# Nanobody design review: an HPt domain-containing protein from Vallitalea

Target, the Vallitalea HPt domain-containing protein: MSELKKREVFRVCIIDVNTDNIDYNSALSKLGDSIKLYKIILVGFKNKYNDAYEVLIELCREKNYNEARILAHSLKGVCGNLGANNLEIISRKLEFSYINNDNNYIQLLDEFKHEISLVLNDINSILDCIDY

Starting nanobody, numbered sequentially along the chain: EVQLLESGGGEVQPGGSLRLSCAASGFTFRLFDMSWYRQAPGKQREWVSVIERKGSTHYAESVKGRFTISRDNAKNTLYLQMSSLRAEDTAVYYCAKEPMGGVFVSDFNPDYWGQGTLVTVKP

Predicted structure:
């Protein structure tokens, strides 16, 4: 199936699906409207980061704030490429909280837990439309 | 401090086998992807294999089917089982720690290295 045809099929499918937590239009625009590249990024996030909350919690429990900062920094970049804009903002705030040694990261981790679960659900919905 | 200590190198005949180990300390081993690299005399250091924290493995084409990477998170130890060894496998083998993050295998860029262990496959 041609890339143009894939875009048409995706657009028809996604119109009836709730994906409030991912701005797929913005993400696709950054990728030259490539459905193939977007699928790679979505699958990559799901495989690498589905347990990111648990990893962040463990790093903080062990006071490994430098690695928590690095993970938050990576999440910020990947979420921007996905179109997961709220999770990107939470990840940026987490990164800064670790840099500033600010204990507000505890509240941010609760927000992160909730938001990443919503993003992962939307990723599955988008992938279902890509693979339609 | 992050420390990586390789062992298990030595001399071996062509077609032989060796098992390399890397004892890790100073970080939460189970949360990080771990890699093996090697450097033959006069050559640049090259990637050999990676095992992701979730258990997925990847290999350079030159070693695929002959080498097996594994980890034991309870012992904080990374392994490389090498079999069907060839003269061109002669190198210093380095254990390496990957930083947190990344999406693709091409994103791997180790932040800490061991001192290496020499593997010599006799001509």
């Amino acid at each position: 199936m041609s890339e143009l045809k894939k875009r048409e099929v995706f657009r028809v499918c996604i119109i009836d699906v709730n994906t409030d937590n991912i701005d797929y239009n913005s993400a696709l625009s950054k990728l030259g409207d490539s459905i193939k590249l977007y699928k790679i990024i979505l699958v990559g996030f799901k495989n690498k980061y589905n347990d990111a909350y648990e990893v962040l919690i463990e790093l903080c429990r062990e006071k490994n704030y430098n690695e928590a900062r690095i993970l938050a920094h990576s999440l910020k970049g990947v979420c921007g490429n996905l179109g997961a804009n709220n999770l990107e903002i939470i990840s940026r705030k987490l990164e800064f909280s670790y840099i500033n040694n600010d204990n507000n990261y505890i509240q941010l981790l609760d927000e992160f837990k909730h938001e990443i679960s919503l993003v992962l659900n939307d990723i599955n919905s988008i992938l279902d439309c890509i693979d339609y | 401090e992050v420390q990586l200590l390789e062992s298990g190198g030595g001399e071996v005949q062509p077609g032989g086998s060796l098992r390399l180990s890397c004892a890790a300390s100073g970080f939460t081993f189970r949360l990080f992807d771990m890699s093996w690299y090697r450097q033959a005399p006069g050559k640049q250091r090259e990637w050999v294999s990676v095992i992701e924290r979730k258990g997925s493995t990847h290999y350079a084409e030159s070693v695929k089917g002959r080498f097996t990477i594994s980890r034991d998170n309870a012992k904080n130890t990374l392994y490389l089982q090498m079999s069907s060894l060839r003269a061109e496998d002669t190198a210093v083998y380095y254990c390496a720690k990957e930083p947190m993050g990344g999406v693709f295998v091409s994103d791997f860029n180790p932040d800490y290295w061991g001192q290496g262990t020499l593997v010599t496959v006799k001509p």

All structures and binding effects described here were computed, not measured in a laboratory.

## Trial 1: p.Met100Pro

Proline replaced the binder's CDR3 Met100, which lay against target Val55, Leu59 and Leu71. Against the parent sequence, p.Met100Pro tied on predicted binding and was not kept. Proline retained target Leu71 and reached Glu67 and Ile70, apparently trading one patch for a comparable one. Binder Gly101 gained a backbone hydrogen bond to target Tyr49, while binder Val103 left target Val78.

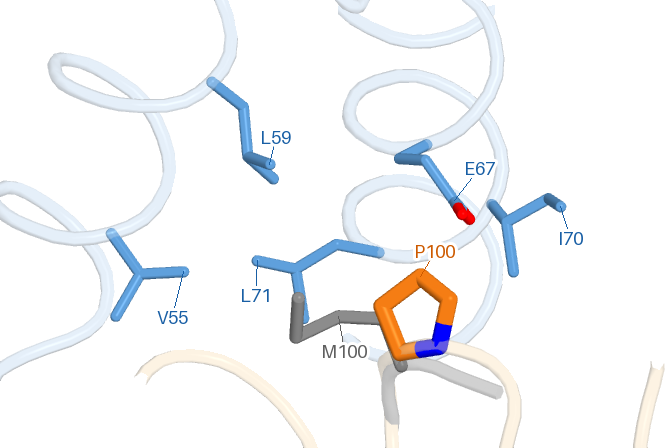
p.Met100Pro, with the old side chain gray, the new one orange, and target Val55, Leu59, Glu67, Ile70 and Leu71 blue. Dashes in these pictures mark polar contacts in a single prediction; the text goes by what most predictions agree on, which may be fewer bonds.

## Trial 2: p.Leu31Asn + p.Lys54Asn

CDR1 Leu31 rested on target Glu58 and Leu59. CDR2 Lys54 hydrogen-bonded to target Asn50 and the Asn47 backbone, and paired with Asp51. The bottom line on making both asparagine was much poorer predicted binding. No reliable pose emerged, so contacts could not explain the loss.

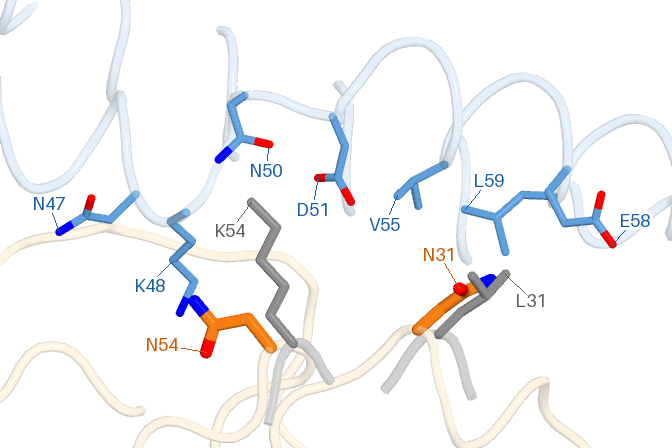
p.Leu31Asn + p.Lys54Asn, with target residues including Asn47, Asn50, Asp51, Glu58 and Leu59.

## Trial 3: p.Leu31Lys + p.Gly101Phe

Binder Leu31, beside target Glu58 and Leu59, became lysine. CDR3 Gly101, which grazed target Lys48, Tyr49 and Ser74, became phenylalanine. This binder was predicted to underperform the parent sequence by a wide margin. Its placement was uncertain; either charge at a partly nonpolar site or added bulk may have been responsible.

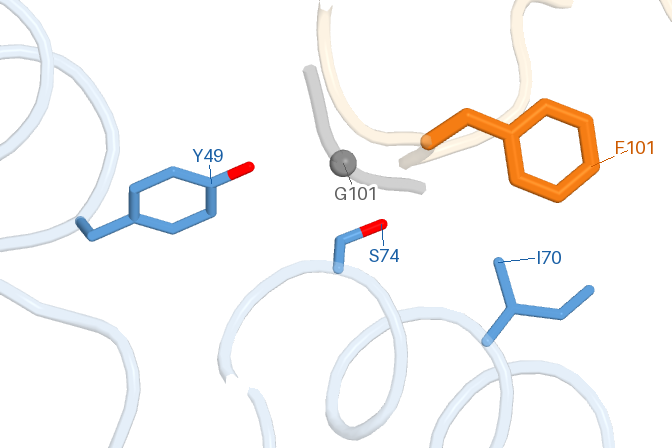
p.Gly101Phe laid onto the parent's pose, with target Tyr49, Ile70 and Ser74.

## Trial 4: p.Lys54Gln + p.Met100Pro

These mutations replaced binder Lys54, which engaged target Asn47, Asn50 and Asp51, and binder Met100, which covered target Val55, Leu59 and Leu71. In short, predicted binding improved, and this became the parent sequence.

Gln54 gave up the salt bridge but hydrogen-bonded to the target's Asn47 and Lys48 backbone. Pro100 met target Glu67, Ile70 and Leu71, and binder Arg53 settled against target Val55. Since proline alone had tied, glutamine probably tipped the balance, independently or together with it.

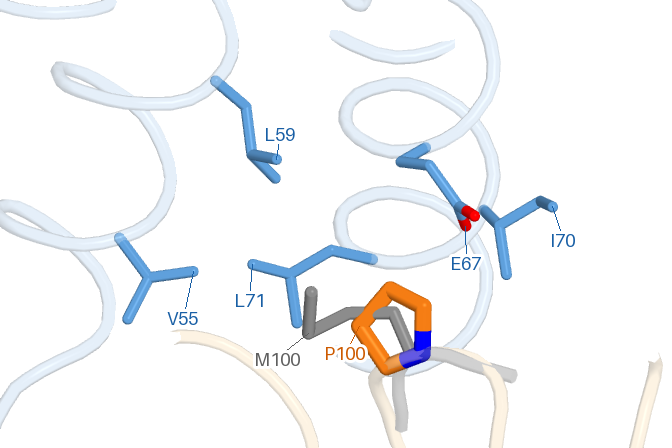
p.Met100Pro, with target Val55, Leu59, Glu67, Ile70 and Leu71.

## Trial 5: p.Phe32Leu

CDR1 Phe32 leaned on target Glu67. Engineered into the parent sequence, p.Phe32Leu greatly loosened modelled binding. No dependable pose resulted, but leucine plausibly could not replace the broad, flat ring.

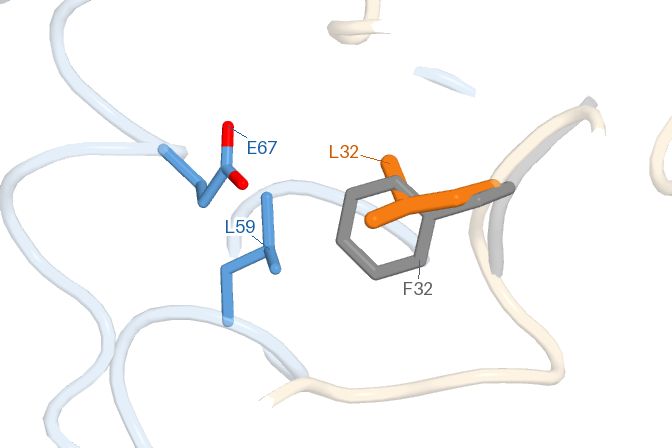
p.Phe32Leu, with target Leu59 and Glu67.

## Trial 6: p.Gln54Trp + p.Pro100Lys

Binder Gln54 bonded to the target backbone at Asn47 and Lys48, and binder Pro100 touched target Glu67, Ile70 and Leu71. Were they to become tryptophan and lysine, the expected result would be a large loss of binding. The complex could not be modelled reliably, leaving the cause unresolved.

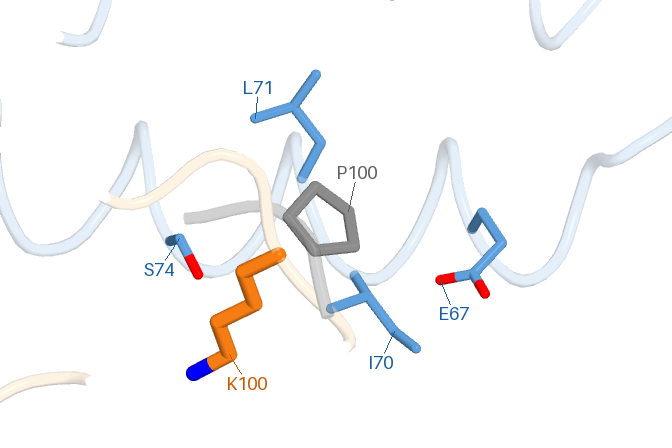
p.Pro100Lys laid onto the parent's pose, with target Glu67, Ile70, Leu71 and Ser74.

## Trial 7: p.Pro99Lys

CDR3 Pro99 only brushed target Glu67 and Ile70. Against the parent sequence, p.Pro99Lys won on predicted binding and was carried forward.

Lys99 lay along target Ile70, suggesting that its long hydrocarbon stem mattered, perhaps helped by a freer backbone. Binder Pro100 gained a backbone hydrogen bond to target Ser74 while leaving Glu67, and binder Gly102 lost its bond to target Tyr49.

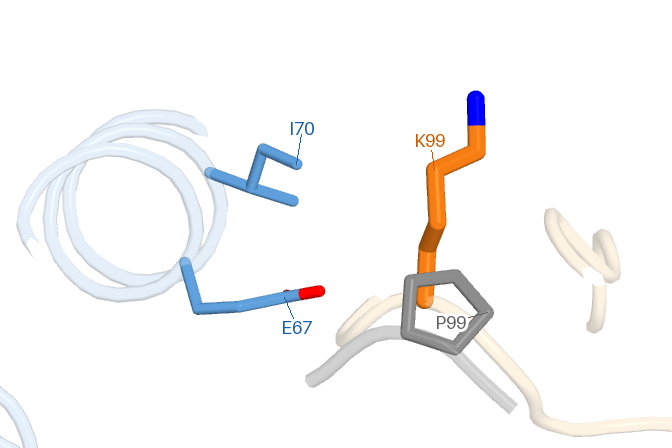
p.Pro99Lys, with target Glu67 and Ile70.

## Trial 8: p.Phe32Leu

Binder Phe32 now contacted target Leu59 as well as Glu67. The bottom line on p.Phe32Leu in this background was far poorer computed binding. Leucine merely skimmed target Glu67, suggesting that it lacked the ring's reach.

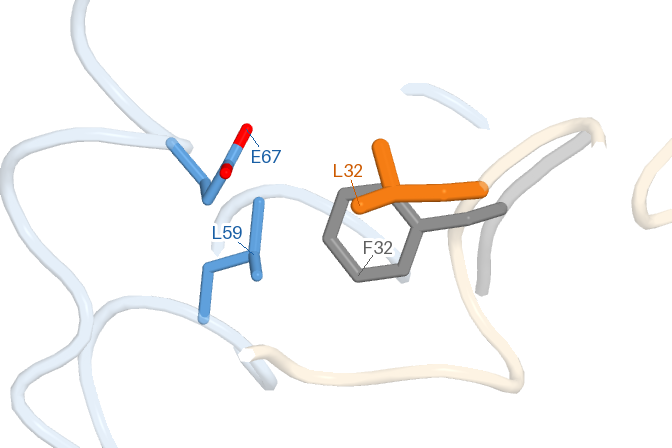
p.Phe32Leu, beside target Leu59 and Glu67.

## Trial 9: p.Arg53Lys

CDR2 Arg53 formed a salt bridge with target Asp51, bonded to the Lys48 backbone and rested on Val55. The binder carrying lysine here underperformed the parent sequence in predicted binding. Lys53 kept both polar interactions but lost target Val55, so arginine's shape probably contributed alongside its charge.

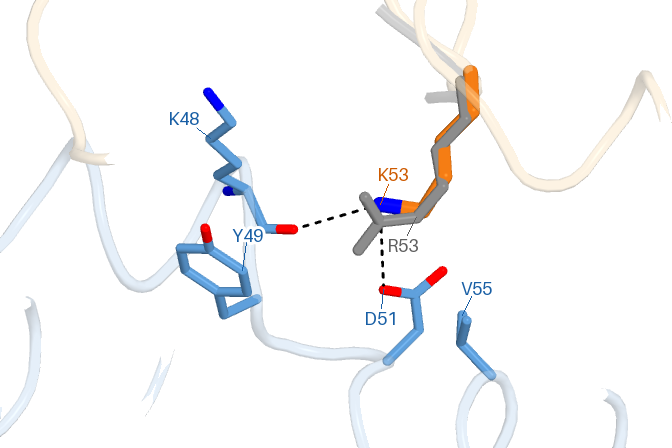
p.Arg53Lys, with target Lys48, Tyr49, Asp51 and Val55.

## Trial 10: p.Asp33Gln + p.Phe104Ile

CDR1 Asp33 formed a salt bridge with target Lys48, and CDR3 Phe104 covered target Ile40 and Ile41. The short version for this pair of mutations was much worse predicted binding. No trustworthy pose emerged, and the effects of losing the charge and the ring could not be separated.

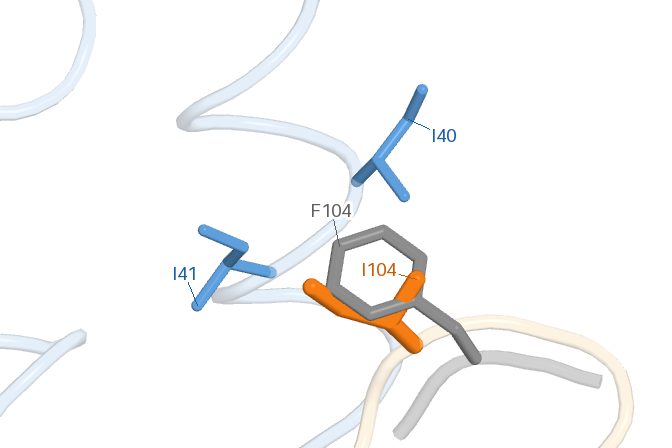
p.Phe104Ile, with target Ile40 and Ile41.

## Trial 11: p.Pro100Met + p.Val103Thr

Binder Pro100 contacted target Ile70, Leu71 and Ser74, while CDR3 Val103 sat on target Gly44. Introducing methionine and threonine, respectively, loosened modelled binding.

Met100 returned to target Val55, Leu59 and Leu71 without the Ser74 bond, and the loop's other backbone bonds shifted. Thr103 scarcely reached target Lys48. Either the missing bond or a hydroxyl at a nonpolar site could have been costly.

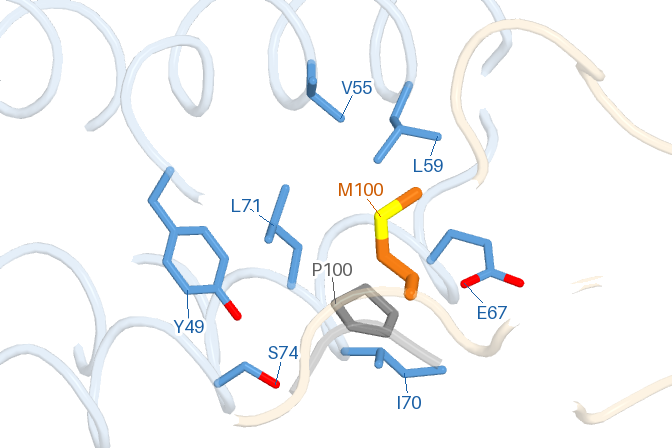
p.Pro100Met, with target residues including Val55, Leu59, Ile70, Leu71 and Ser74.

## Trial 12: p.Arg30Ser + p.Arg53His

CDR1 Arg30 paired with target Glu58, and binder Arg53 engaged target Lys48, Asp51 and Val55. Were the binder to take on both mutations, predicted binding would fall sharply. Ser30 made no lasting contact, and His53 only hydrogen-bonded to target Asp51. Losing the salt bridges probably hurt, though neither mutation was isolated.

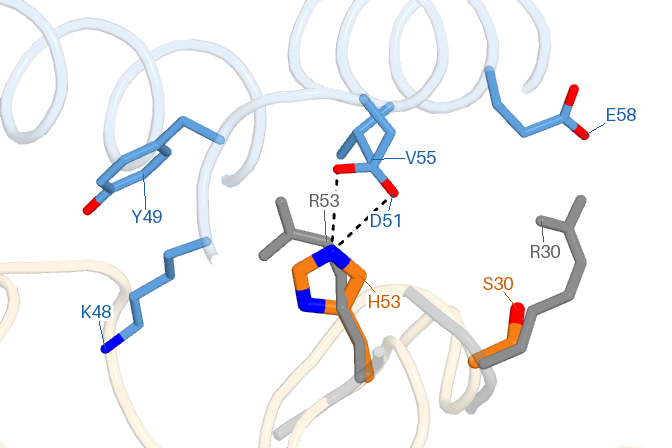
p.Arg30Ser + p.Arg53His, with target Lys48, Tyr49, Asp51, Val55 and Glu58.

## Trial 13: p.Phe32Ser + p.Pro100Arg

Binder Phe32 touched target Leu59 and Glu67, and binder Pro100 met target Ile70, Leu71 and Ser74. Against the parent sequence, the double mutation lost heavily on predicted binding. Ser32 had no stable contact, while Arg100 reached target Leu59 and formed a salt bridge with Glu67. That pairing apparently could not offset the contacts surrendered.

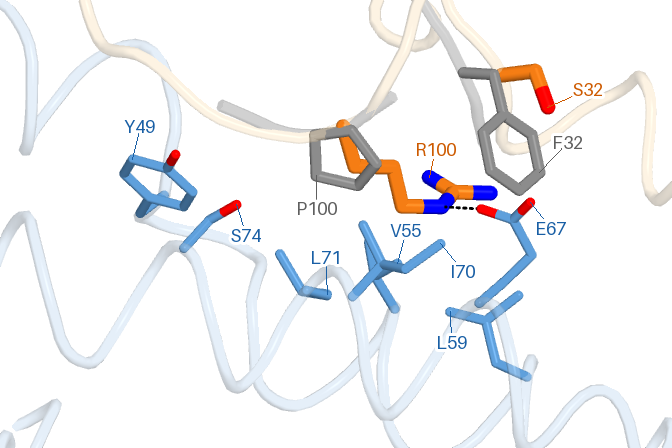
p.Phe32Ser + p.Pro100Arg, with target residues including Leu59, Glu67, Ile70, Leu71 and Ser74.

## Trial 14: p.Arg53Leu

Leucine replaced binder Arg53, the partner of target Lys48, Asp51 and Val55. The bottom line was much poorer expected binding. No pose was convincing, but leucine's side chain can form neither a salt bridge nor a hydrogen bond, which may explain why it fared worse than lysine.

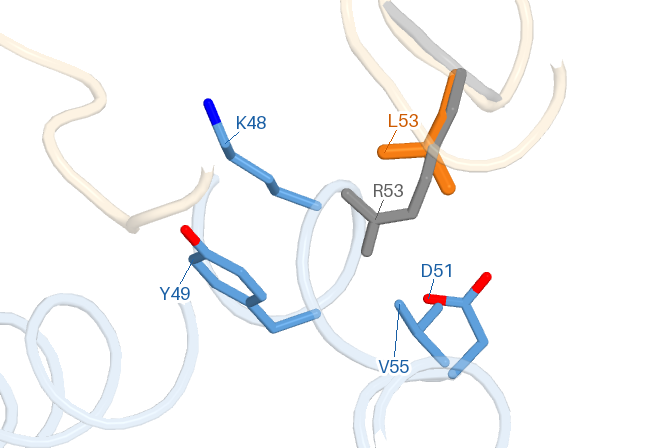
p.Arg53Leu laid onto the parent's pose, with target Lys48, Tyr49, Asp51 and Val55.

## Trial 15: p.Phe104Ile

Binder Phe104 lay across target Ile40 and Ile41. Carrying p.Phe104Ile alone, the binder fell far short of the parent sequence in modelled binding. Isoleucine held no steady contact, suggesting that hydrophobicity without reach was insufficient. This mutation could therefore account for trial 10, leaving the importance of binder Asp33 unknown.

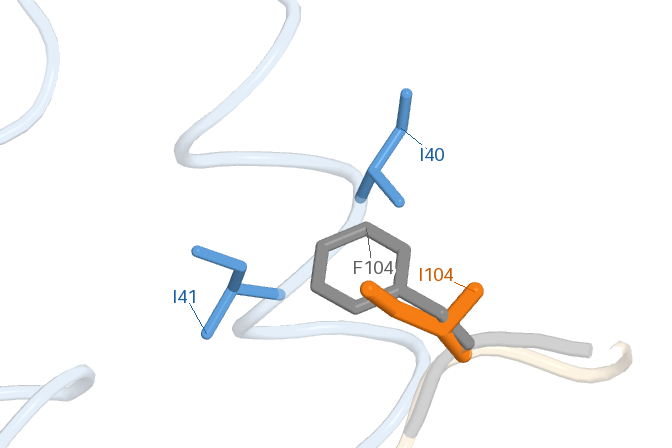
p.Phe104Ile, beside target Ile40 and Ile41.

## Trial 16: p.Gly101Leu

The backbone of binder Gly101 hydrogen-bonded to target Tyr49. The short version for p.Gly101Leu was worse predicted binding. Leucine only grazed target Lys48, Tyr49 and Ser74, and the Tyr49 bond passed to binder Gly102. The added bulk seemingly disturbed the loop for little return.

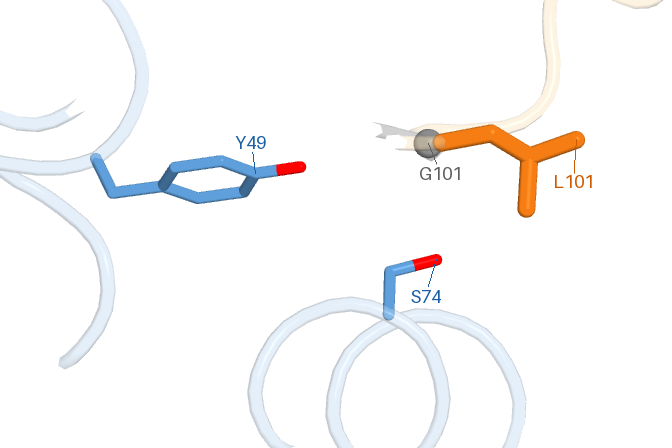
p.Gly101Leu, with target Tyr49 and Ser74.

## Trial 17: p.Val103Met + p.Asp111Asn

Binder Val103 touched target Gly44, and CDR3 Asp111 sat near the similarly charged target Glu67. Engineered into the parent sequence, the two mutations tightened predicted binding and were kept.

Met103 spread across target Gly44, Phe45, Lys48, Tyr49 and Val78. Asn111 hydrogen-bonded to target Glu67, which binder Pro100 also regained. Fuller packing and relief of repulsion were both plausible causes, but neither was tested alone.

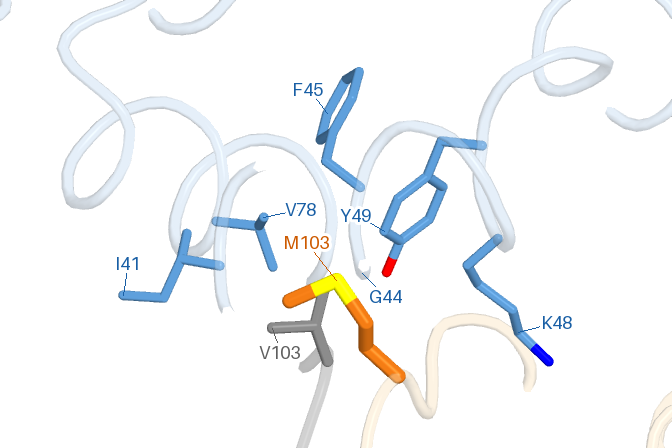
p.Val103Met, with target Ile41, Gly44, Phe45, Lys48, Tyr49 and Val78.

## Final design: p.Lys54Gln + p.Pro99Lys + p.Met100Pro + p.Val103Met + p.Asp111Asn

Trial 17 gave the best design, with a confidently modelled interface and far better predicted binding than the starting nanobody.

Final sequence: EVQLLESGGGEVQPGGSLRLSCAASGFTFRLFDMSWYRQAPGKQREWVSVIERQGSTHYAESVKGRFTISRDNAKNTLYLQMSSLRAEDTAVYYCAKEKPGGMFVSDFNPNYWGQGTLVTVKP

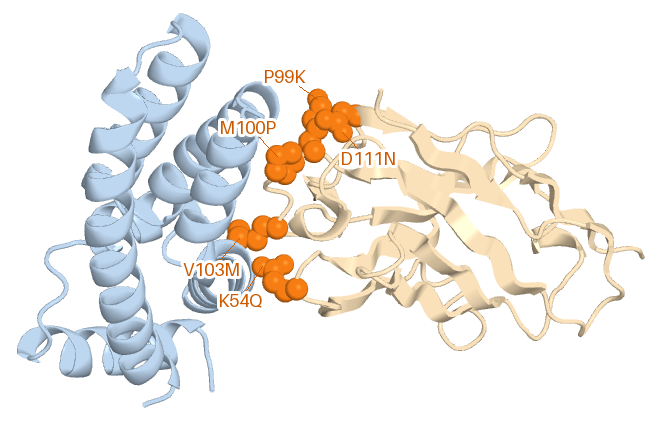
The final complex, with the target pale blue, the binder pale orange and side chains that differ from the start as orange spheres.

## What the predictions favored

On the target's helical surface, the predictions favored side chains with reach: phenylalanine at binder position 32 for target Leu59 and Glu67, phenylalanine at 104 for target Ile40, and lysine at 99 along target Ile70. Binder Pro100 and Gly101 supplied a compact stretch of loop. A long, flexible methionine at 103 was favored together with a neutral asparagine at 111, facing target Glu67.

Among polar contacts, the predictions favored binder Arg53 at target Asp51 and, alongside Pro100, Gln54 at the target backbone. Binder Thr28, Arg30, Leu31, Asp33 and Lys97 completed the interface, though none was mutated alone.

The changes to avoid, by these predictions, were smaller side chains at binder positions 32 or 104, replacement of Arg53 even by lysine, and bulk at 101. Positive charge at 100 and polar residues at 31 or 103 also fared poorly, but were tried only with other mutations.